The target was a thioesterase domain-containing protein from Alphaproteobacteria. Its binding site comprised a helical surface near the N-terminus, the edge of a neighboring β-strand and several nearby loops.

Target sequence: MNDETPLWQKMASAGAMMIQGTPQARALGMRVVSITEARAVVEVDWREDLVGDPETGVIASGVVTTLLDNSCGVAAFAALSEPTSTATLDLRIDYMRPARKGATIRADAHCYRMTKTVAFVRAFAFDSADETDPVAAAQAAFMMGTSSRMGKNRRPPA

Starting sequence of the 91-residue minibinder: GFKVKVEGGGKEQIVELPFNDDDIVFLNQIYQLLKASPKYRKEAKRRIKKMIKKTDNPEFRKLLKKLYKDENLSAESFLRHLADFIEKYLQ

Backbone model:
Amino acid sequence: MNDETPLWQKMASAGAMMIQGTPQARALGMRVVSITEARAVVEVDWREDLVGDPETGVIASGVVTTLLDNSCGVAAFAALSEPTSTATLDLRIDYMRPARKGATIRADAHCYRMTKTVAFVRAFAFDSADETDPVAAAQAAFMMGTSSRMGKNRRPPA
Amino acid sequence: GFKVKVEGGGKEQIVELPFNDDDIVFLNQIYQLLKASPKYRKEAKRRIKKMIKKTDNPEFRKLLKKLYKDENLSAESFLRHLADFIEKYLQ
Repeated sequence: MNDETPLWQKMASAGAMMIQGTPQARALGMRVVSITEARAVVEVDWREDLVGDPETGVIASGVVTTLLDNSCGVAAFAALSEPTSTATLDLRIDYMRPARKGATIRADAHCYRMTKTVAFVRAFAFDSADETDPVAAAQAAFMMGTSSRMGKNRRPPA
Repeated sequence: GFKVKVEGGGKEQIVELPFNDDDIVFLNQIYQLLKASPKYRKEAKRRIKKMIKKTDNPEFRKLLKKLYKDENLSAESFLRHLADFIEKYLQ
């Protein structure tokens, strides 16, 4: 019997709705393409109004930043074992090169570790199917709630 | 509306809710208030009560009423109510 919806599915769907509902995500046209357990794929299409450099047609780096942050957030929701709010603790991004003019940018995020207090997520942004050549890489950490357990026993069970 | 694909265990499901963009923006605003501090619970509930009267969408009104009835509405319980509501549309 496999008719019960896993918690990660419900939480990821709720998280995706909250992320897509932000003014920034709406303005950028960001789409949560797919969600699997602890993973999310989010995309944004190239548009002239998102260009940061008119001479090259290169998309603004802030678009890539937002895409990575949002994809990591959805992946963190997709890793939850209980209903918990999240807040970004840290987001570090390595911008390796500009995304190609005209390309849809795809962020693929993976929550690779979940403790009771912190979710650790990594993501890559791509402008093609070649996953050996990312445009950017992100490492993120999210606070998982601020319950009495956080206030009393910060670190470690992480 | 809101539409996203969720895959797991060899299953593919589409989540599709009859909410427009303004409904989703409103939900996000409530969530952000509750996340910022418990002191905004009263303000969040006032906005929810106003939207219950304003909205013409019966499914949205149902969700808002569940949120409003929660005496201890928090960011976590907001997400729980939302996830439970979404589950009915996963099936």

All structures were predicted, and the effect of each mutation was inferred from the modelled interface rather than measured. Each variant was made from, and compared with, the best binder so far, termed the template.

## V4L and D21P

Binder Val4, in strand 1, lay against target Val32 and Ile35, while Asp21, in binder helix 1, formed a salt bridge with target Arg26. Together, V4L and D21P were predicted to leave binding about the same. Leucine reached target Ser13, Ala16 and Ile35, and proline only grazed Arg26. The salt bridge appeared dispensable, unless the leucine offset its loss.

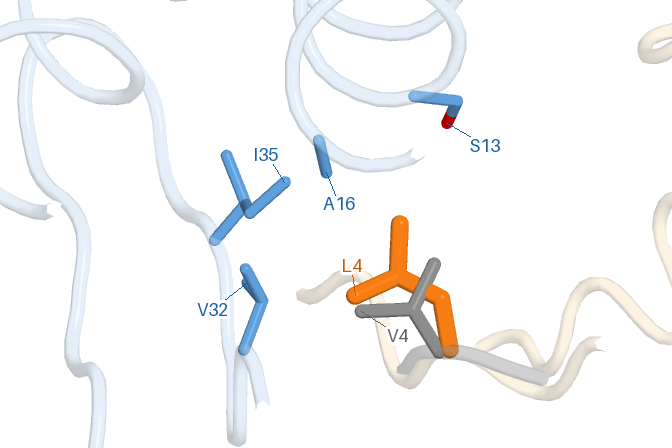
V4L with target Ser13, Ala16, Val32 and Ile35, showing the old side chain in gray, the new in orange and target residues in blue. The close-ups each come from a single predicted structure, whose polar contacts are dashed; a bond that most other predictions lack is treated as absent in the text.

## E7F

E7F replaced a strand 1 glutamate whose backbone hydrogen-bonded to that of target Ile35. The mutation was computed to be neutral. Phenylalanine kept this bond, which requires no particular side chain, and added contacts with target Ser34 and Thr36 to no evident benefit.

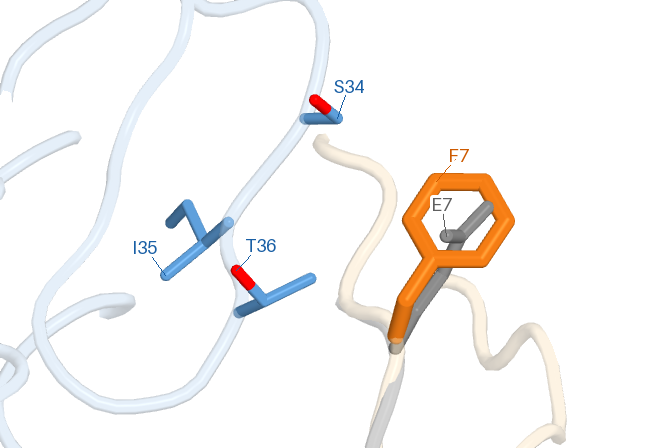
E7F beside target Ser34, Ile35 and Thr36.

## V15N

In binder strand 2, Val15 only brushed target Ser13. Predicted binding was essentially unchanged by V15N. Asparagine made no lasting target contact, consistent with a peripheral position.

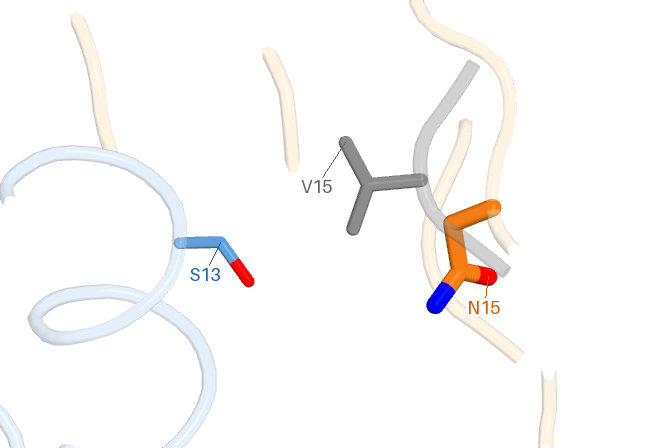
V15N near target Ser13.

## K35L

Lys35, in binder helix 1, hydrogen-bonded to the backbone of target Thr86. K35L had little computed effect, and the starting design remained the template. Leucine lost the bond and sat loosely near target Ser85, Thr86, Thr146 and Arg154, suggesting that the bond contributed little.

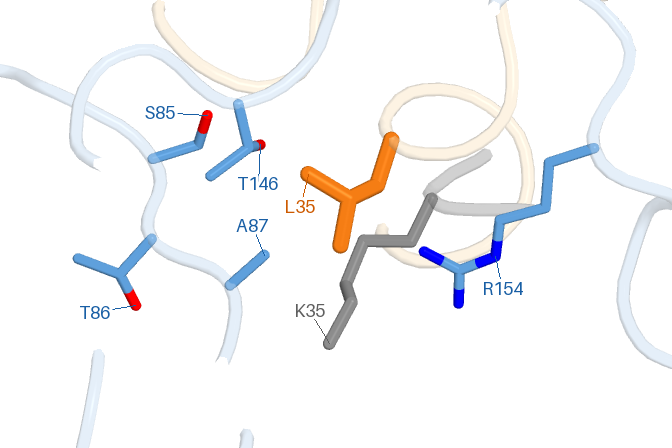
K35L with target Ser85, Thr86, Ala87, Thr146 and Arg154.

## N28S

Binder Asn28, also in helix 1, hydrogen-bonded to the backbone of target Met18 and rested on Gly21. N28S was predicted to boost binding and was carried forward. Serine preserved both interactions and also packed against Met18. Because glycine permits close approach, a shorter polar side chain may have fitted this part of the target helix better.

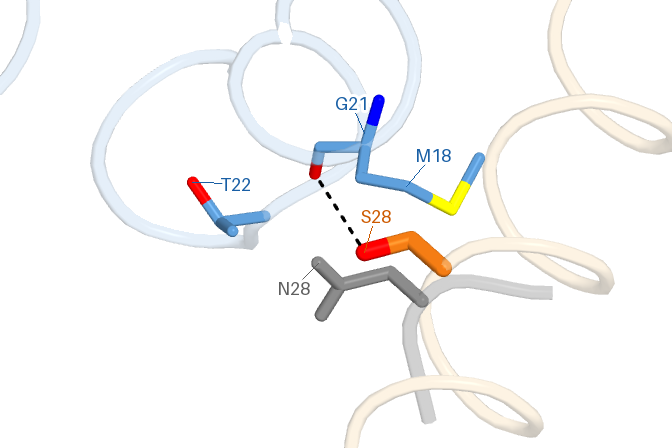
N28S against target Met18, Gly21 and Thr22.

## V6T and D21Y

V6T altered a strand 1 valine that contacted target Trp8 and Gln9, and D21Y replaced the aspartate paired with target Arg26. The combination was computed to be unfavorable. Threonine hydrogen-bonded to Gln9 and touched target Ile35 but left Trp8, while tyrosine scarcely reached Arg26. Since the salt bridge had been lost earlier without net cost, polarity at position 6 was a plausible cause, although neither mutation was tested alone.

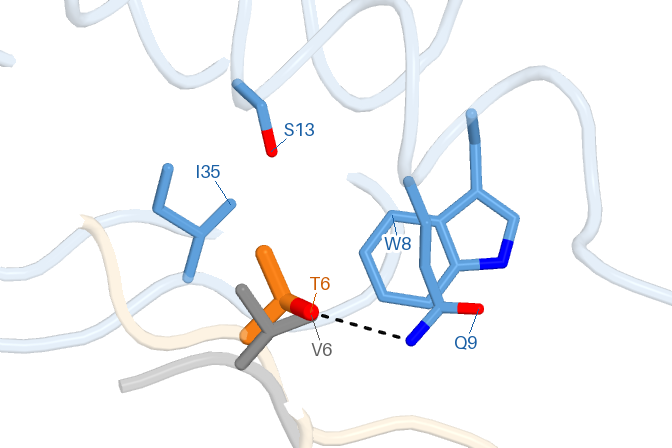
V6T among target Trp8, Gln9, Ser13 and Ile35.

## E7I and Q13T

Binder Glu7 now lay against target Thr36 besides pairing with the Ile35 backbone, and binder Gln13, in strand 2, made marginal contact with target Gln9. E7I with Q13T was computed to be favorable, and both entered the template. Isoleucine retained the glutamate's contacts and threonine made no persistent ones, so the contacts did not explain the gain. Both residues are β-branched and may have stabilized the binder's strands.

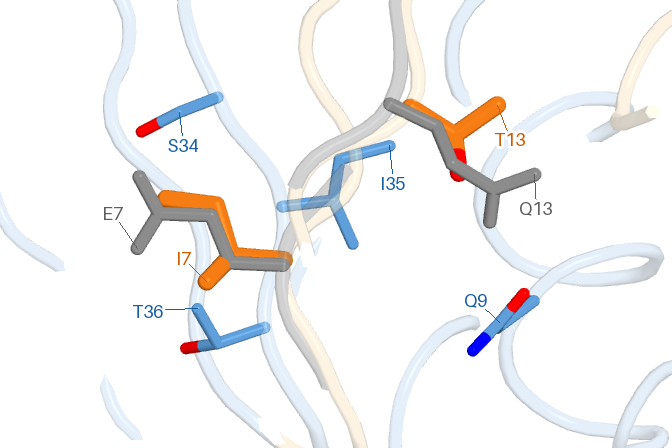
E7I and Q13T with target Gln9, Ser34, Ile35 and Thr36.

## L17Y

Leu17, in binder strand 2, rested on target Met17. L17Y was predicted to boost binding, and this variant became the template. Tyrosine kept that contact, packed against target Ser13 and hydrogen-bonded to it, while binder Phe19 also came to touch Met17. A ring tipped with a hydroxyl probably suited this junction of nonpolar and polar surface.

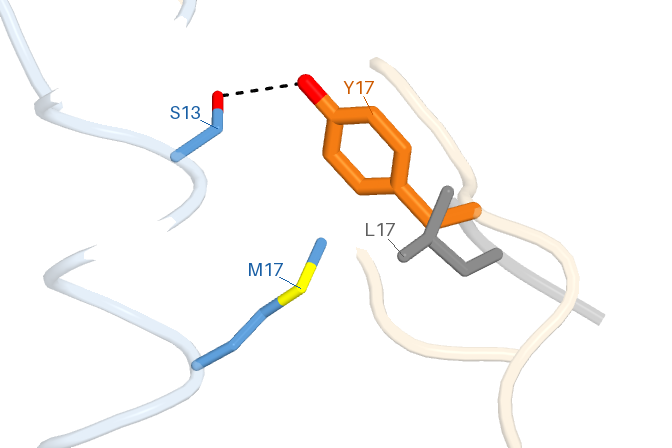
L17Y against target Ser13 and Met17.

## A83Y

Ala83, in binder helix 4, sat against target Lys10. A83Y was predicted to diminish binding greatly. Tyrosine touched target Lys10, Met11, Ala14 and Pro83, but binder Leu79 lost contact with Met11, as did binder Ile86 with target Ser13. The bulky ring likely disturbed the seating of the helix.

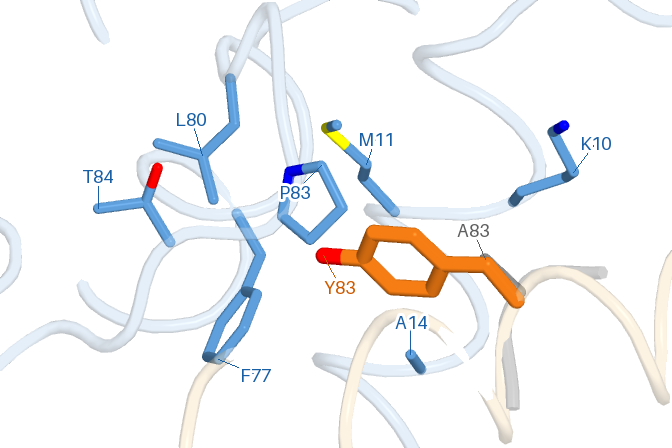
A83Y with nearby target residues, including Lys10, Met11, Ala14 and Pro83.

## F2L and E87S

Phe2, in binder strand 1, covered target Ala16, Met17 and Gln20. Glu87, in binder helix 4, formed a salt bridge with target Lys10 and a hydrogen bond to the Thr5 backbone. Combining F2L and E87S was computed to be strongly unfavorable. Leucine retained only Met17. Serine still touched Lys10 and hydrogen-bonded to target Asp3, but lost both original polar interactions. Either the reduced packing or the missing charge could have contributed.

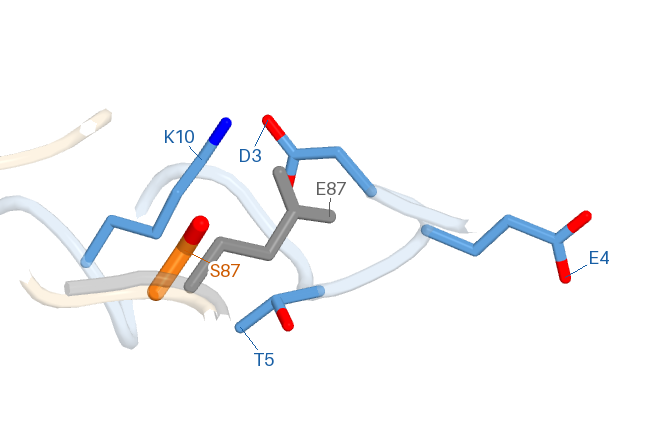
E87S near target Asp3, Glu4, Thr5 and Lys10.

## V6F and K35N

Binder Val6 contacted target Trp8, Gln9 and Ile35, while binder Lys35 touched target Ser85 and bonded to the Thr86 backbone. V6F with K35N made little difference to predicted binding and was not retained. Phenylalanine kept the valine's partners and asparagine kept the hydrogen bond, suggesting that position 6 had room for a larger nonpolar group.

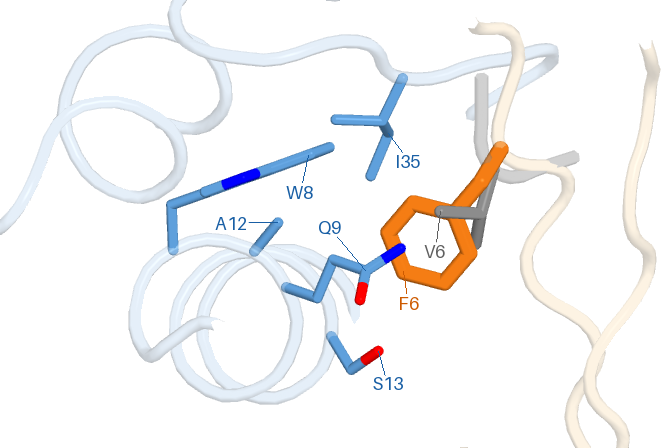
V6F among target Trp8, Gln9, Ala12, Ser13 and Ile35.

## I7W and A83L

I7W enlarged the binder residue adjoining target Ile35 and Thr36, and A83L the one facing target Lys10. The pair was predicted to diminish binding sharply. Tryptophan preserved the isoleucine's contacts and leucine reached target Lys10, Met11 and Pro83, but binder Lys5 lost a backbone hydrogen bond to target Val33. Given the A83Y result, crowding at position 83 was the likelier cause, though a cost from tryptophan could not be excluded.

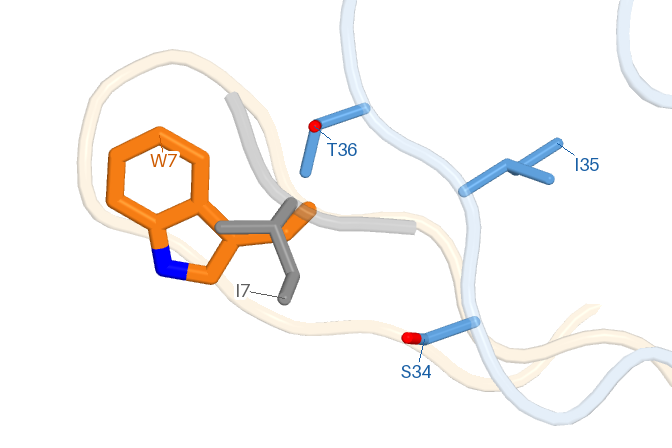
I7W beside target Ser34, Ile35 and Thr36.

## E87L

E87L removed the binder carboxylate that engaged target Lys10 and the Thr5 backbone. This mutation was computed to be unfavorable. Leucine still lay against both residues but could form neither the salt bridge nor the hydrogen bond, implying that these polar interactions mattered beyond simple packing.

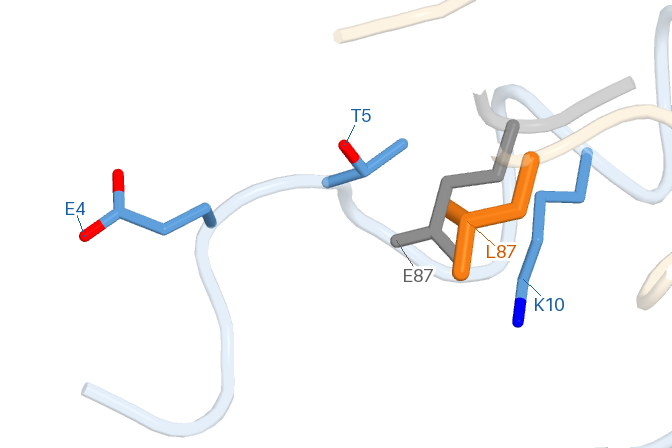
E87L with target Glu4, Thr5 and Lys10.

## A83R

A83R placed a long, cationic side chain where the binder's alanine had met target Lys10. It was predicted to diminish binding. Arginine contacted target Leu7, Lys10, Met11 and Pro83, while binder Glu87 lost its hydrogen bond to target Thr5. Excess size could account for all three substitutions at this position, with arginine's flexibility perhaps softening the penalty.

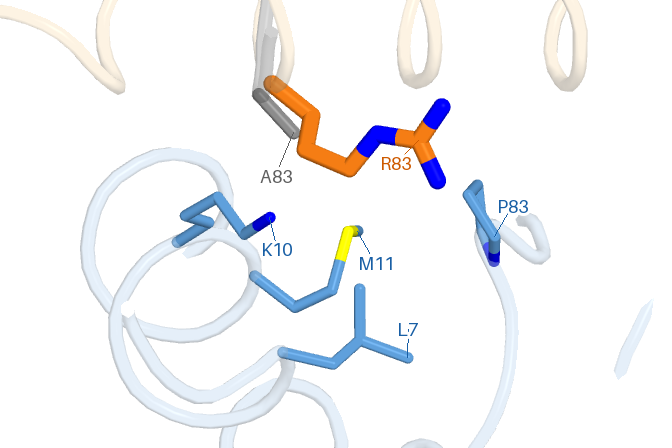
A83R among target Leu7, Lys10, Met11 and Pro83.

## K3L

Binder Lys3, in strand 1, had only glancing contact with target Val32. K3L was computed to be neither favorable nor unfavorable. Leucine remained similarly detached, probably because strand side chains alternate direction and this one pointed away from the site.

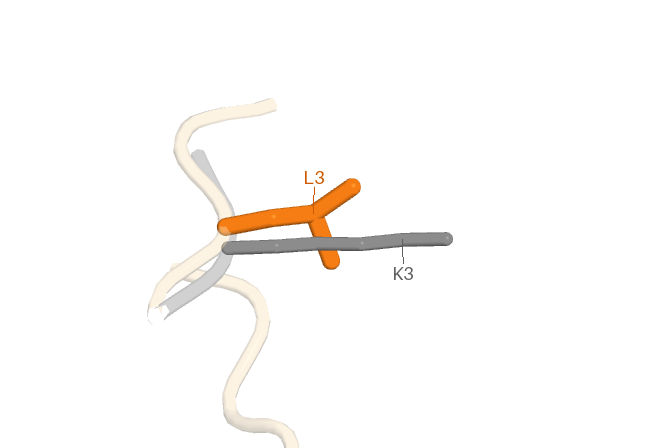
K3L, with no target residue close enough to be drawn.

## L79F

Leu79, in binder helix 4, nestled among target Met11, Phe77 and Thr84. The computed effect of L79F was unfavorable. Phenylalanine kept Met11 and Phe77, left Thr84 and reached target Ala14, Gly15 and Pro83. Despite this wider reach, the rigid ring may have fitted the space less well than leucine.

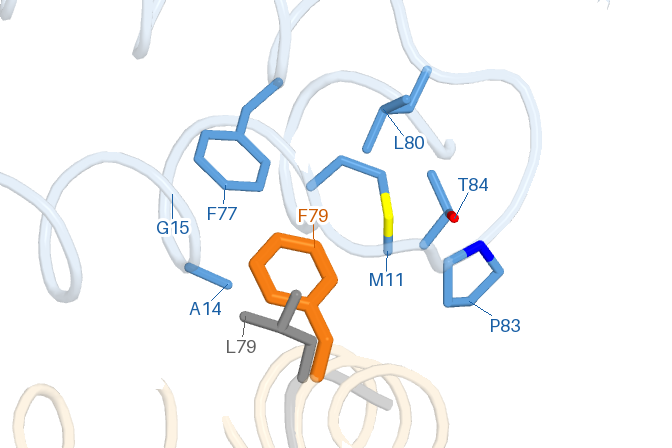
L79F with surrounding target residues, including Met11, Ala14, Gly15, Phe77 and Pro83.

## F2L and Y17F

Binder Phe2 spanned target Ala16, Met17 and Gln20, and binder Tyr17 lay on target Ser13 and Met17, hydrogen-bonding to the serine. F2L with Y17F was predicted to diminish binding greatly. Leucine again touched only Met17, while phenylalanine kept the tyrosine's packing without its hydrogen bond. Both variants containing F2L fared very poorly, which suggested a role for the ring at position 2, although neither isolated it.

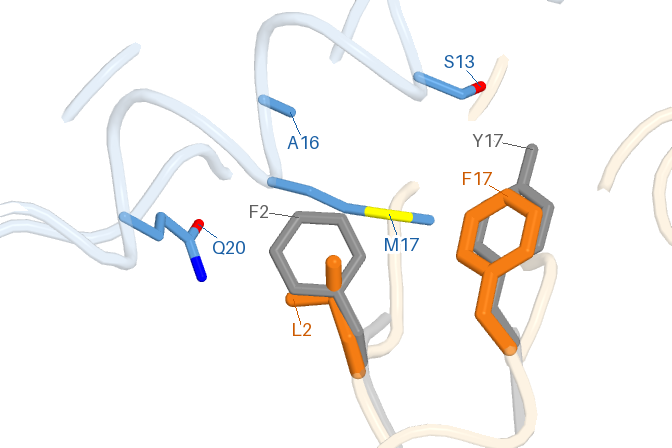
F2L and Y17F with target Ser13, Ala16, Met17 and Gln20.

## Final design and target preferences

The best design carried E7I, Q13T, L17Y and N28S, which together were predicted to boost binding greatly over the start.

Final sequence: GFKVKVIGGGKETIVEYPFNDDDIVFLSQIYQLLKASPKYRKEAKRRIKKMIKKTDNPEFRKLLKKLYKDENLSAESFLRHLADFIEKYLQ

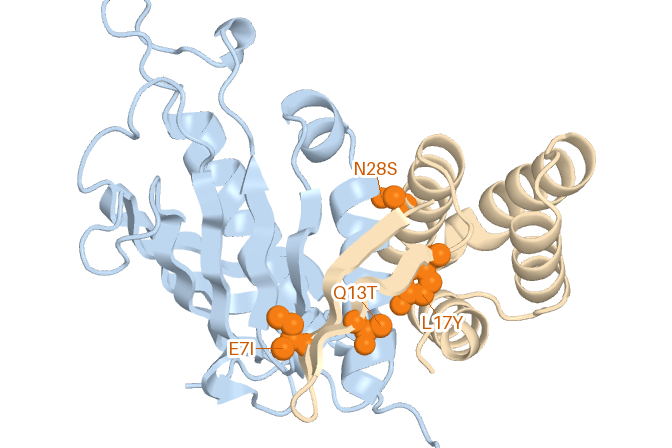
The final complex, with the target in pale blue, the binder in pale orange and side chains differing from the start as orange spheres.

The predictions favored a binder whose first strand paired with target Val33 and Ile35 through the backbone of positions 5 and 7, with nonpolar side chains at 4 and 6 and, jointly, β-branched ones at 7 and 13. Along the target helix, they favored tyrosine at binder position 17 to span Ser13 and Met17, a small hydrogen-bonding residue at 28 opposite Gly21, and probably an aromatic ring at 2. In binder helix 4, they preferred leucine at 79, alanine at 83 and glutamate at 87, the last complementing target Lys10. Binder Tyr31, Phe78, Leu82 and Ile86 covered target Met17 and Met18 but were never varied, whereas positions 3, 15 and 35 tolerated the mutations tried. The changes to avoid, according to the predictions, were added bulk at 79 or 83, loss of the carboxylate at 87 and, less certainly, a smaller side chain at 2 or a polar one at 6.